# Shaping a nanobody against a bacterial glutaredoxin

The target was a bacterial glutaredoxin: MKKVTIYSRTGCHLCEIAIDKVKSVKNEFNFDLQIKLIDNSLDLEKEYGEQVPVIMIDDKVHDYWRVDLERFIEAIKS

The starting binder was a 116-residue nanobody: EVQLVESGGGLVQPGRSLTLSCAASGFTKLDDAMGWYRQAPGKQRELVAAIDEDDTYRADSVKGRFTISRDNAKNSIYLQMNSLRPEDTALYYCAALEHETRKMYWGQGTQVTVSS

Co-folded model of the target and the binder:
């Protein structure tokens, strides 16, 4: 089962859009979804704060800024 | 070799406008998504605007003032910056992705200084 992690920040409109897209397909595809807010972590702010939203699949960067559903579904199924 | 070349920065007075340009070359397949970041002295680099095909995304701090656009024939994006304020002073970076690897590349940046 693939692990999907979305690094996000409070008040990030682009992050909300990306999260909503991933959630929209969760009932059709089996994956673990974790949303990590970077607001409270100096380490996460340093690593991802300039790039959020960052969409990870199995700890590997899948995309930045938005989710392309066709690309995402292809990556989950592979 | 991958290159992102920004241009159009400069010194302008508050309330004036600038247009930044970024040309991408050397990508195996340039991703449809590209963006503009900025970094003011002593601050973290922040996303200012991004474009993916026809969809545009902008930071709240520049909504209504900045517009991102793309010319696919030239593999270029533009940032139209209107009503410039001193707090917009920063080094502005173009960012683009290699489509298959998702690797993000950055340009060298173009300086925008807004001062009276």

The site comprised the target's strand from Lys60 to Tyr64, the loop residues Glu50, Gln51, Trp65, Arg66 and Asp68, and the helical residues Leu14, Glu70 and Arg71. All structures and outcomes here were computed, and none was measured experimentally.

Each variant was compared with the parent, meaning the best design up to that point. Numbering runs sequentially along each chain and follows no antibody scheme. CDR1, CDR2 and CDR3 are the nanobody's binding loops.

## CDR2 and CDR3 along the target's strand and loop

Ala50Phe, in CDR2, was computed to be favorable and became the parent. The starting nanobody could not be placed reliably on the target, so Ala50 had no contacts to compare. The new ring lay against the target's Leu14, Trp65 and Arg66, and probably offered a broad nonpolar surface that a methyl group could not.

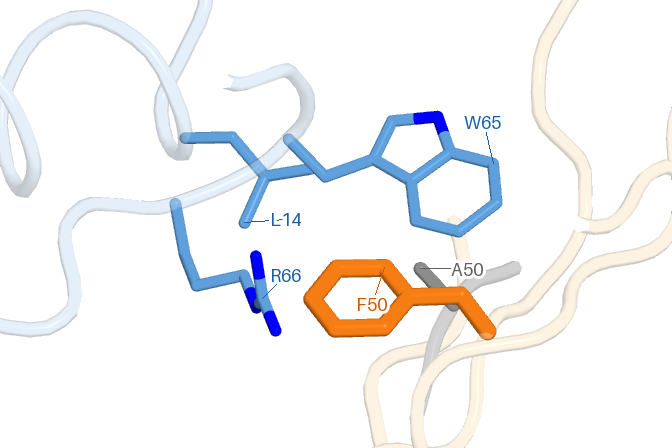
Ala50Phe, with the old side chain in gray, the new one in orange, and target residues Leu14, Trp65 and Arg66 in blue. These views use one predicted model apiece and draw its polar contacts as dashes; some don't hold up in repeat predictions, and the text doesn't count them.

With Asp54Lys + Leu97Phe + His99Tyr, predicted affinity rose, and all three mutations were carried forward. In CDR2, Lys54 formed a salt bridge to the target's Asp68, where aspartate had lacked a stable partner. In CDR3, Leu97 had rested on the target's Tyr64 and Trp65, whereas Phe97 covered Asp63 and Tyr64. Tyr99 reached the target's His62 and Arg71 from a previously unengaged position. The binder's Asp31 and Arg102 lost salt bridges, and the net gain could not be assigned to any one mutation.

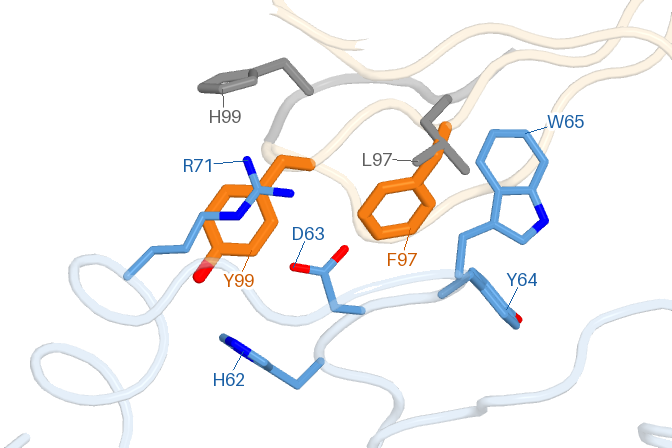
Leu97Phe and His99Tyr beside target residues His62 to Trp65 and Arg71.

Phe50Asn + Tyr99His + Arg102Tyr was predicted to bind more weakly, so the parent stood. Asn50 hydrogen-bonded to the target's Arg66 but no longer reached Leu14. His99 traded contact with the target's His62 for hydrogen bonds to Asp63 and Arg71, while Tyr102, also in CDR3, lacked arginine's bond to the His62 backbone. The new polar contacts may not have repaid the lost packing, though the mutations were not separated.

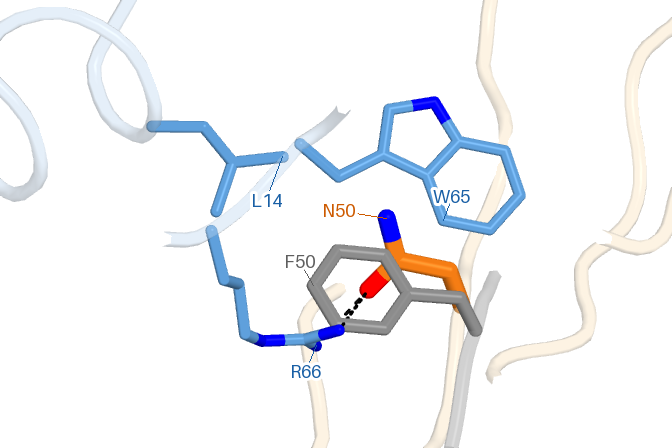
Phe50Asn beside target residues Leu14, Trp65 and Arg66.

Met104Phe, in CDR3, was predicted to be advantageous and was kept. Methionine had lain against the target's Tyr64 and Trp65, and phenylalanine preserved those contacts while extending to Gln51. A rigid, flat ring plausibly fitted these aromatic neighbors better than a flexible chain did.

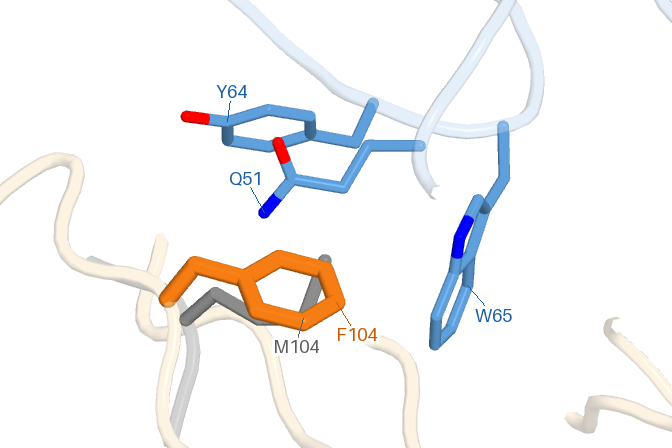
Met104Phe with target residues Gln51, Tyr64 and Trp65.

Phe50Tyr was predicted to be tolerated, with no clear change, and the parent retained phenylalanine. Either ring met the target's Leu14, Trp65 and Arg66. The added hydroxyl gained no hydrogen bond to the target, suggesting that the ring was what mattered here.

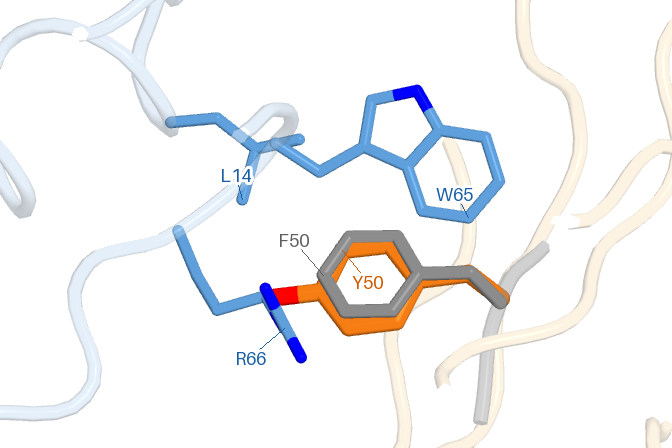
Phe50Tyr with target residues Leu14, Trp65 and Arg66.

## The charges around target Arg66

Asp52Arg, a charge reversal in CDR2, was computed to be unfavorable and was dropped. Asp52 had formed a salt bridge with the target's Arg66. Arginine instead paired with Asp63 and bonded to the Tyr64 backbone, but sat near the target's positive Arg71. Although the binder's Asp55 took over the pairing with Arg66, its Lys54 lost the bridge to Asp68. The rearranged charges apparently matched the target less well.

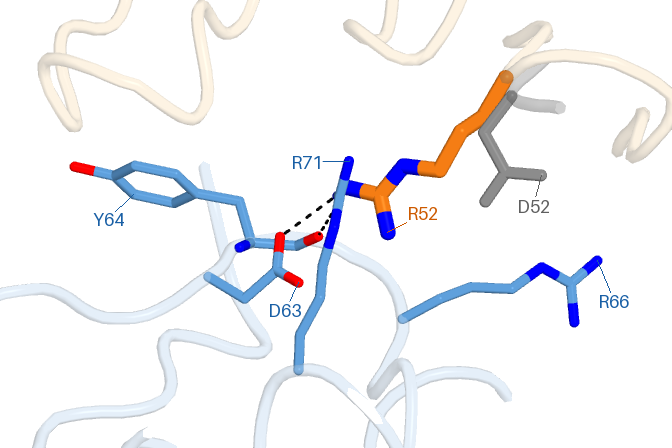
Asp52Arg among target residues Asp63, Tyr64, Arg66 and Arg71.

Asp32Glu + Asp52Lys + Arg102Gln lowered predicted affinity and was set aside. In CDR1, Glu32 lost the salt bridge that aspartate had made to the target's Arg71. Lys52 paired with the target's Asp63 but brought positive charge close to Arg66, and the bridge from Lys54 again broke. Gln102 kept a bond to the target backbone at Val61 but not at His62. The result resembled that of Asp52Arg, although any of the three mutations could have contributed.

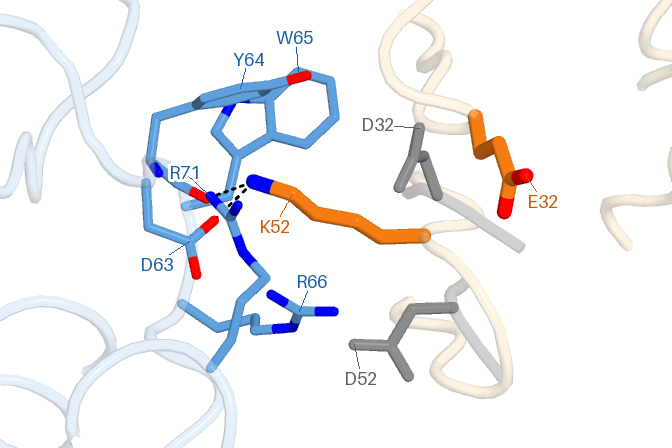
Asp52Lys and Asp32Glu with target residues Asp63 to Arg66 and Arg71.

## The surface facing target Tyr64, Trp65 and Arg66

Ala33Leu, in CDR1, was predicted to bind more tightly and became the parent. Alanine had touched only the target's Trp65, whereas leucine spanned Tyr64, Trp65 and Arg66. Elsewhere, the binder's Lys54 gained a salt bridge to Glu70 and its Phe97 reached His62, while Phe50 drew away from Leu14 and Tyr99 from His62. Fuller packing around the target's aromatic pair probably outweighed those losses.

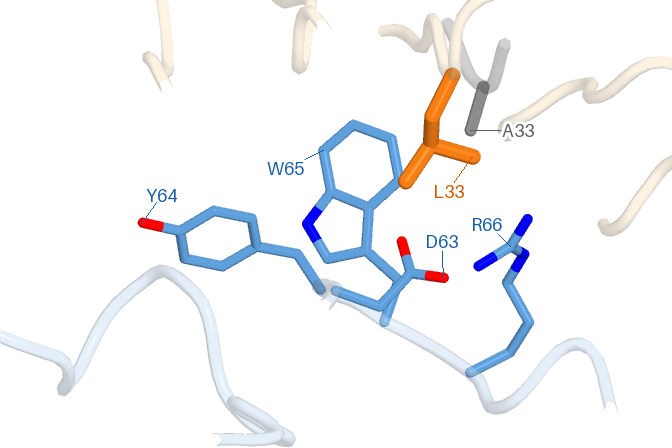
Ala33Leu beside target residues Asp63 to Arg66.

Leu33Asn was computed to be unfavorable, and leucine stayed. Asparagine kept contact with the target's Trp65 and hydrogen-bonded to Arg66, but lost Tyr64. Since the side chains are similar in size, the likely cost lay in placing a polar amide, which must shed water, against aromatic rings.

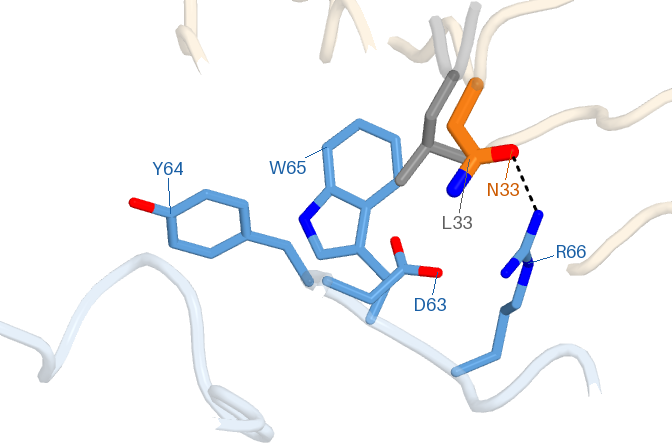
Leu33Asn beside target residues Asp63 to Arg66.

With the reversion Phe104Met, predicted affinity fell sharply, and the parent was retained. Methionine still met the target's Tyr64 and Trp65 but not Gln51. The binder's Leu33 also lost Tyr64, and its Phe97 lost Val61, so the ring at 104 seemed to support packing beyond its own contacts.

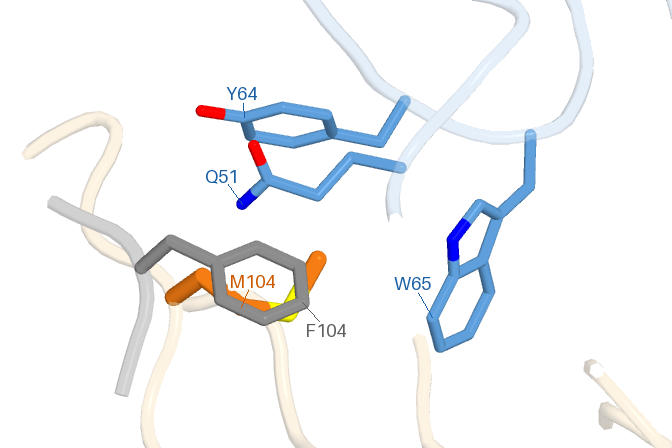
Phe104Met with target residues Gln51, Tyr64 and Trp65.

Gly35Ile, in CDR1, was predicted to be severely damaging and was discarded. Glycine had only grazed the target's Trp65. With isoleucine, the nanobody adopted a different pose, in which the new side chain met the target's Ile17. The absence of a side chain had probably left room for Trp65, so a sparse contact need not mark a space worth filling.

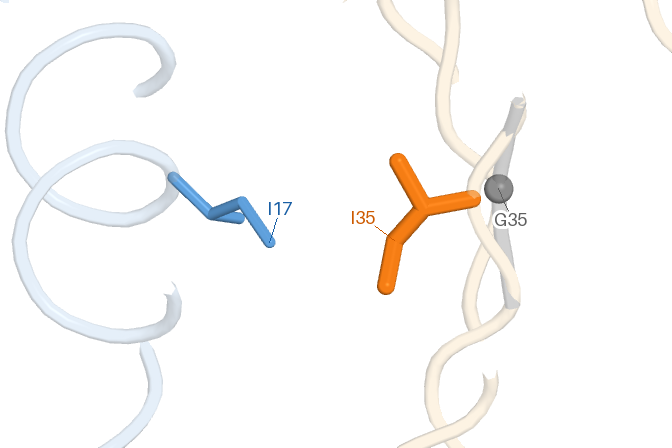
Gly35Ile near target residue Ile17, with the old binder superimposed on the new pose.

Asp55Glu, in CDR2, raised predicted affinity and was carried forward. Aspartate had made no lasting contact, and glutamate only brushed the target's Arg66. The longer side chain may have brought its negative charge nearer that arginine, but so faint a contact did not clearly explain the gain.

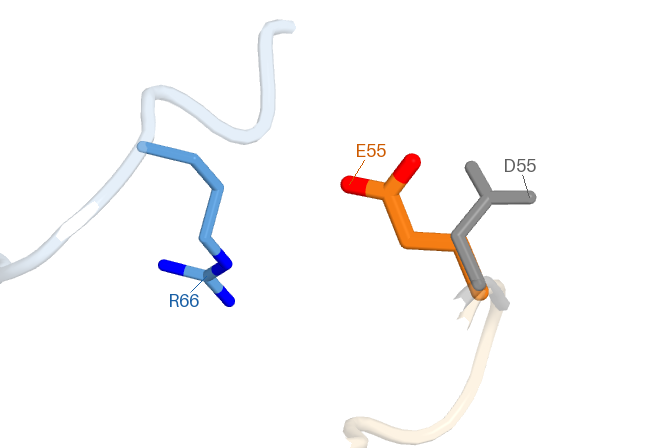
Asp55Glu near target residue Arg66.

## Side chains over target Val61 to Trp65

Asp55Glu's descendant Lys54Tyr + Phe97Leu + Tyr99Gln was predicted to bind far more weakly and was not kept. Tyr54 could not replace lysine's salt bridges to the target's Asp68 and Glu70. Leu97 touched only Tyr64, where phenylalanine had covered the strand from Val61 to Tyr64. Gln99 gave up tyrosine's hydrogen bond to the target's Arg66 and its contact with Arg71. With losses at every mutated position, their shares remained unknown.

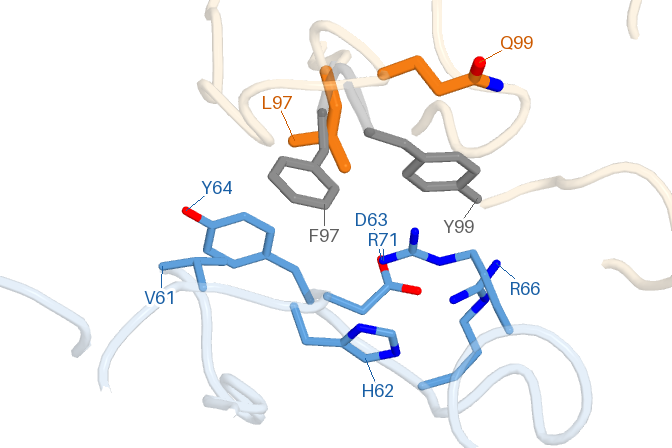
Phe97Leu and Tyr99Gln with target residues Val61 to Tyr64, Arg66 and Arg71.

Phe97His was computed to be strongly unfavorable, leaving the parent in place. Histidine stayed against the target's Asp63 and Tyr64 and added a hydrogen bond to Asp63, but no longer reached Val61 or His62. The binder's Leu33 also lost Tyr64. The smaller, more polar ring apparently gave up more in coverage than it gained in bonding.

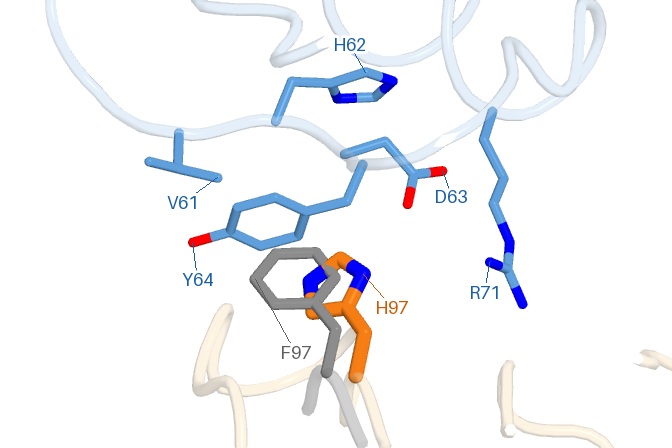
Phe97His with target residues Val61 to Tyr64 and Arg71.

Phe104Arg caused a steep fall in predicted affinity and was rejected. Arginine contacted the target's Gln51 and Trp65 but lost Tyr64, and the pose shifted. The binder's Leu33 parted from Tyr64 and its Leu47 from Trp65. A flexible, charged side chain was probably a poor substitute within this largely nonpolar cluster.

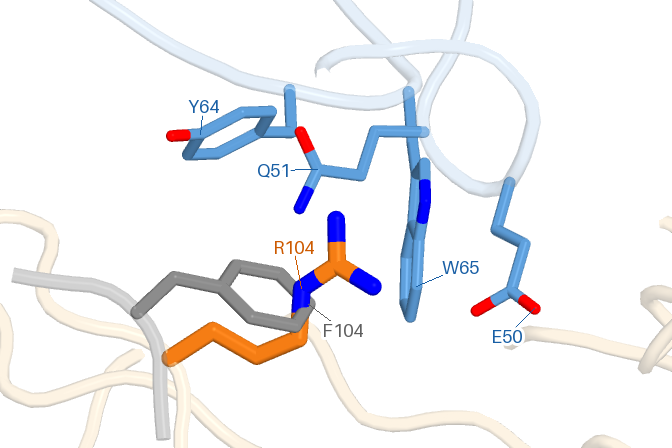
Phe104Arg with target residues Glu50, Gln51, Tyr64 and Trp65.

Phe104Tyr was predicted to be highly damaging, so phenylalanine remained. Tyrosine met the same target residues, Gln51, Tyr64 and Trp65, and its own contacts therefore did not explain the loss. The hydroxyl may have disturbed nearby packing, since the binder's Leu33 lost Tyr64 and its Arg102 lost Lys60. The same substitution had been neutral at position 50, showing how much a conservative change can depend on its surroundings.

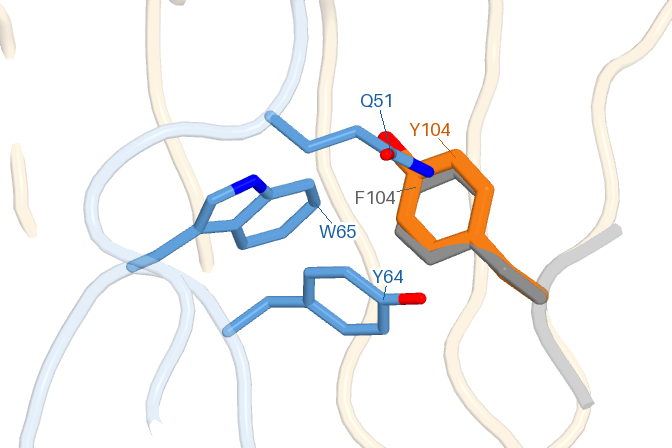
Phe104Tyr with target residues Gln51, Tyr64 and Trp65.

Leu33Met was predicted to bind much more weakly and was dropped. Methionine lay against the target's Trp65 and Arg66 but, like alanine and asparagine, missed Tyr64. The binder's Phe97 also lost His62. Nonpolar character alone seemed insufficient, which pointed to leucine's branched shape.

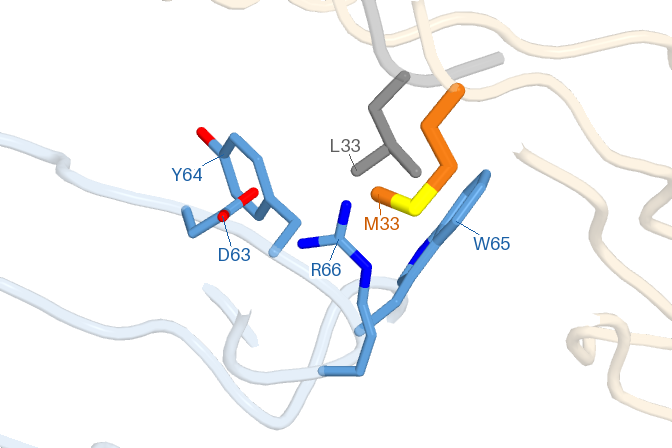
Leu33Met beside target residues Asp63 to Arg66.

With Phe97Met, predicted affinity fell, and the parent was unchanged. Methionine settled on the target's Tyr64 and Trp65, abandoning Val61 to Asp63, while the binder's Tyr99 lost Arg66 and Arg71. New salt bridges from the binder's Asp31 and Asp32 to Arg71 apparently did not compensate.

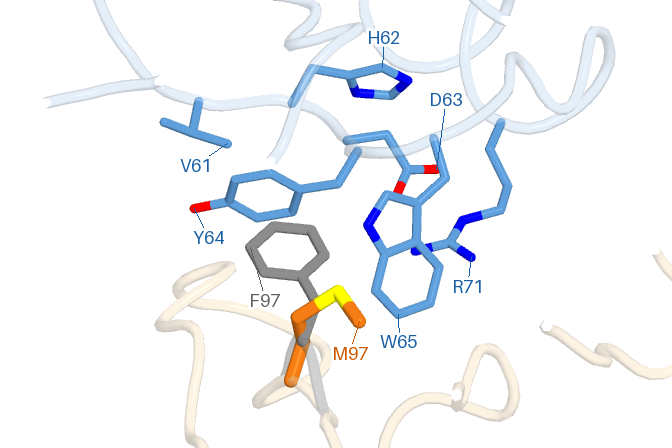
Phe97Met with target residues Val61 to Trp65 and Arg71.

## The interface as a whole

The best design carried Ala33Leu + Ala50Phe + Asp54Lys + Asp55Glu + Leu97Phe + His99Tyr + Met104Phe. It was computed to be far more favorable than the start, and its interface was predicted with confidence.

Its sequence was: EVQLVESGGGLVQPGRSLTLSCAASGFTKLDDLMGWYRQAPGKQRELVAFIDEKETYRADSVKGRFTISRDNAKNSIYLQMNSLRPEDTALYYCAAFEYETRKFYWGQGTQVTVSS

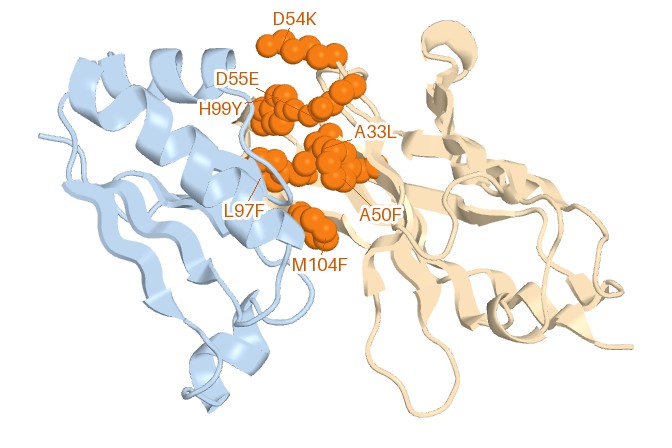
The final complex, with the target in pale blue, the binder in pale orange, and side chains that differ from the start as orange spheres.

The predictions favored a closely fitted nonpolar surface around the target's Tyr64 and Trp65. Single mutations supported leucine at binder position 33, phenylalanine at 97 along the target's strand, and phenylalanine at 104. Position 50 accepted phenylalanine or tyrosine, while Gly35 appeared to leave necessary room. The binder's Tyr37, Leu47 and Ala95 also bordered Trp65, its Arg45 paired with Glu50, and its Tyr57 covered Leu14, although none of these was varied.

Around that core, the predictions favored complementary charges, with the binder's Asp52 and Glu55 toward the target's Arg66, and Lys54 toward Asp68 and Glu70. The binder's Tyr99 engaged Arg66 and Arg71, and its Arg102 bonded to the strand's backbone. Evidence for positions 54, 99 and 102 was less direct, because they changed only in combinations.

The predictions disfavored positive charge at binder position 52, bulk at 35, and polar or flexible replacements at 33, 97 and 104, including even an added hydroxyl at 104. At those core positions, new hydrogen bonds or salt bridges did not rescue variants that gave up close packing.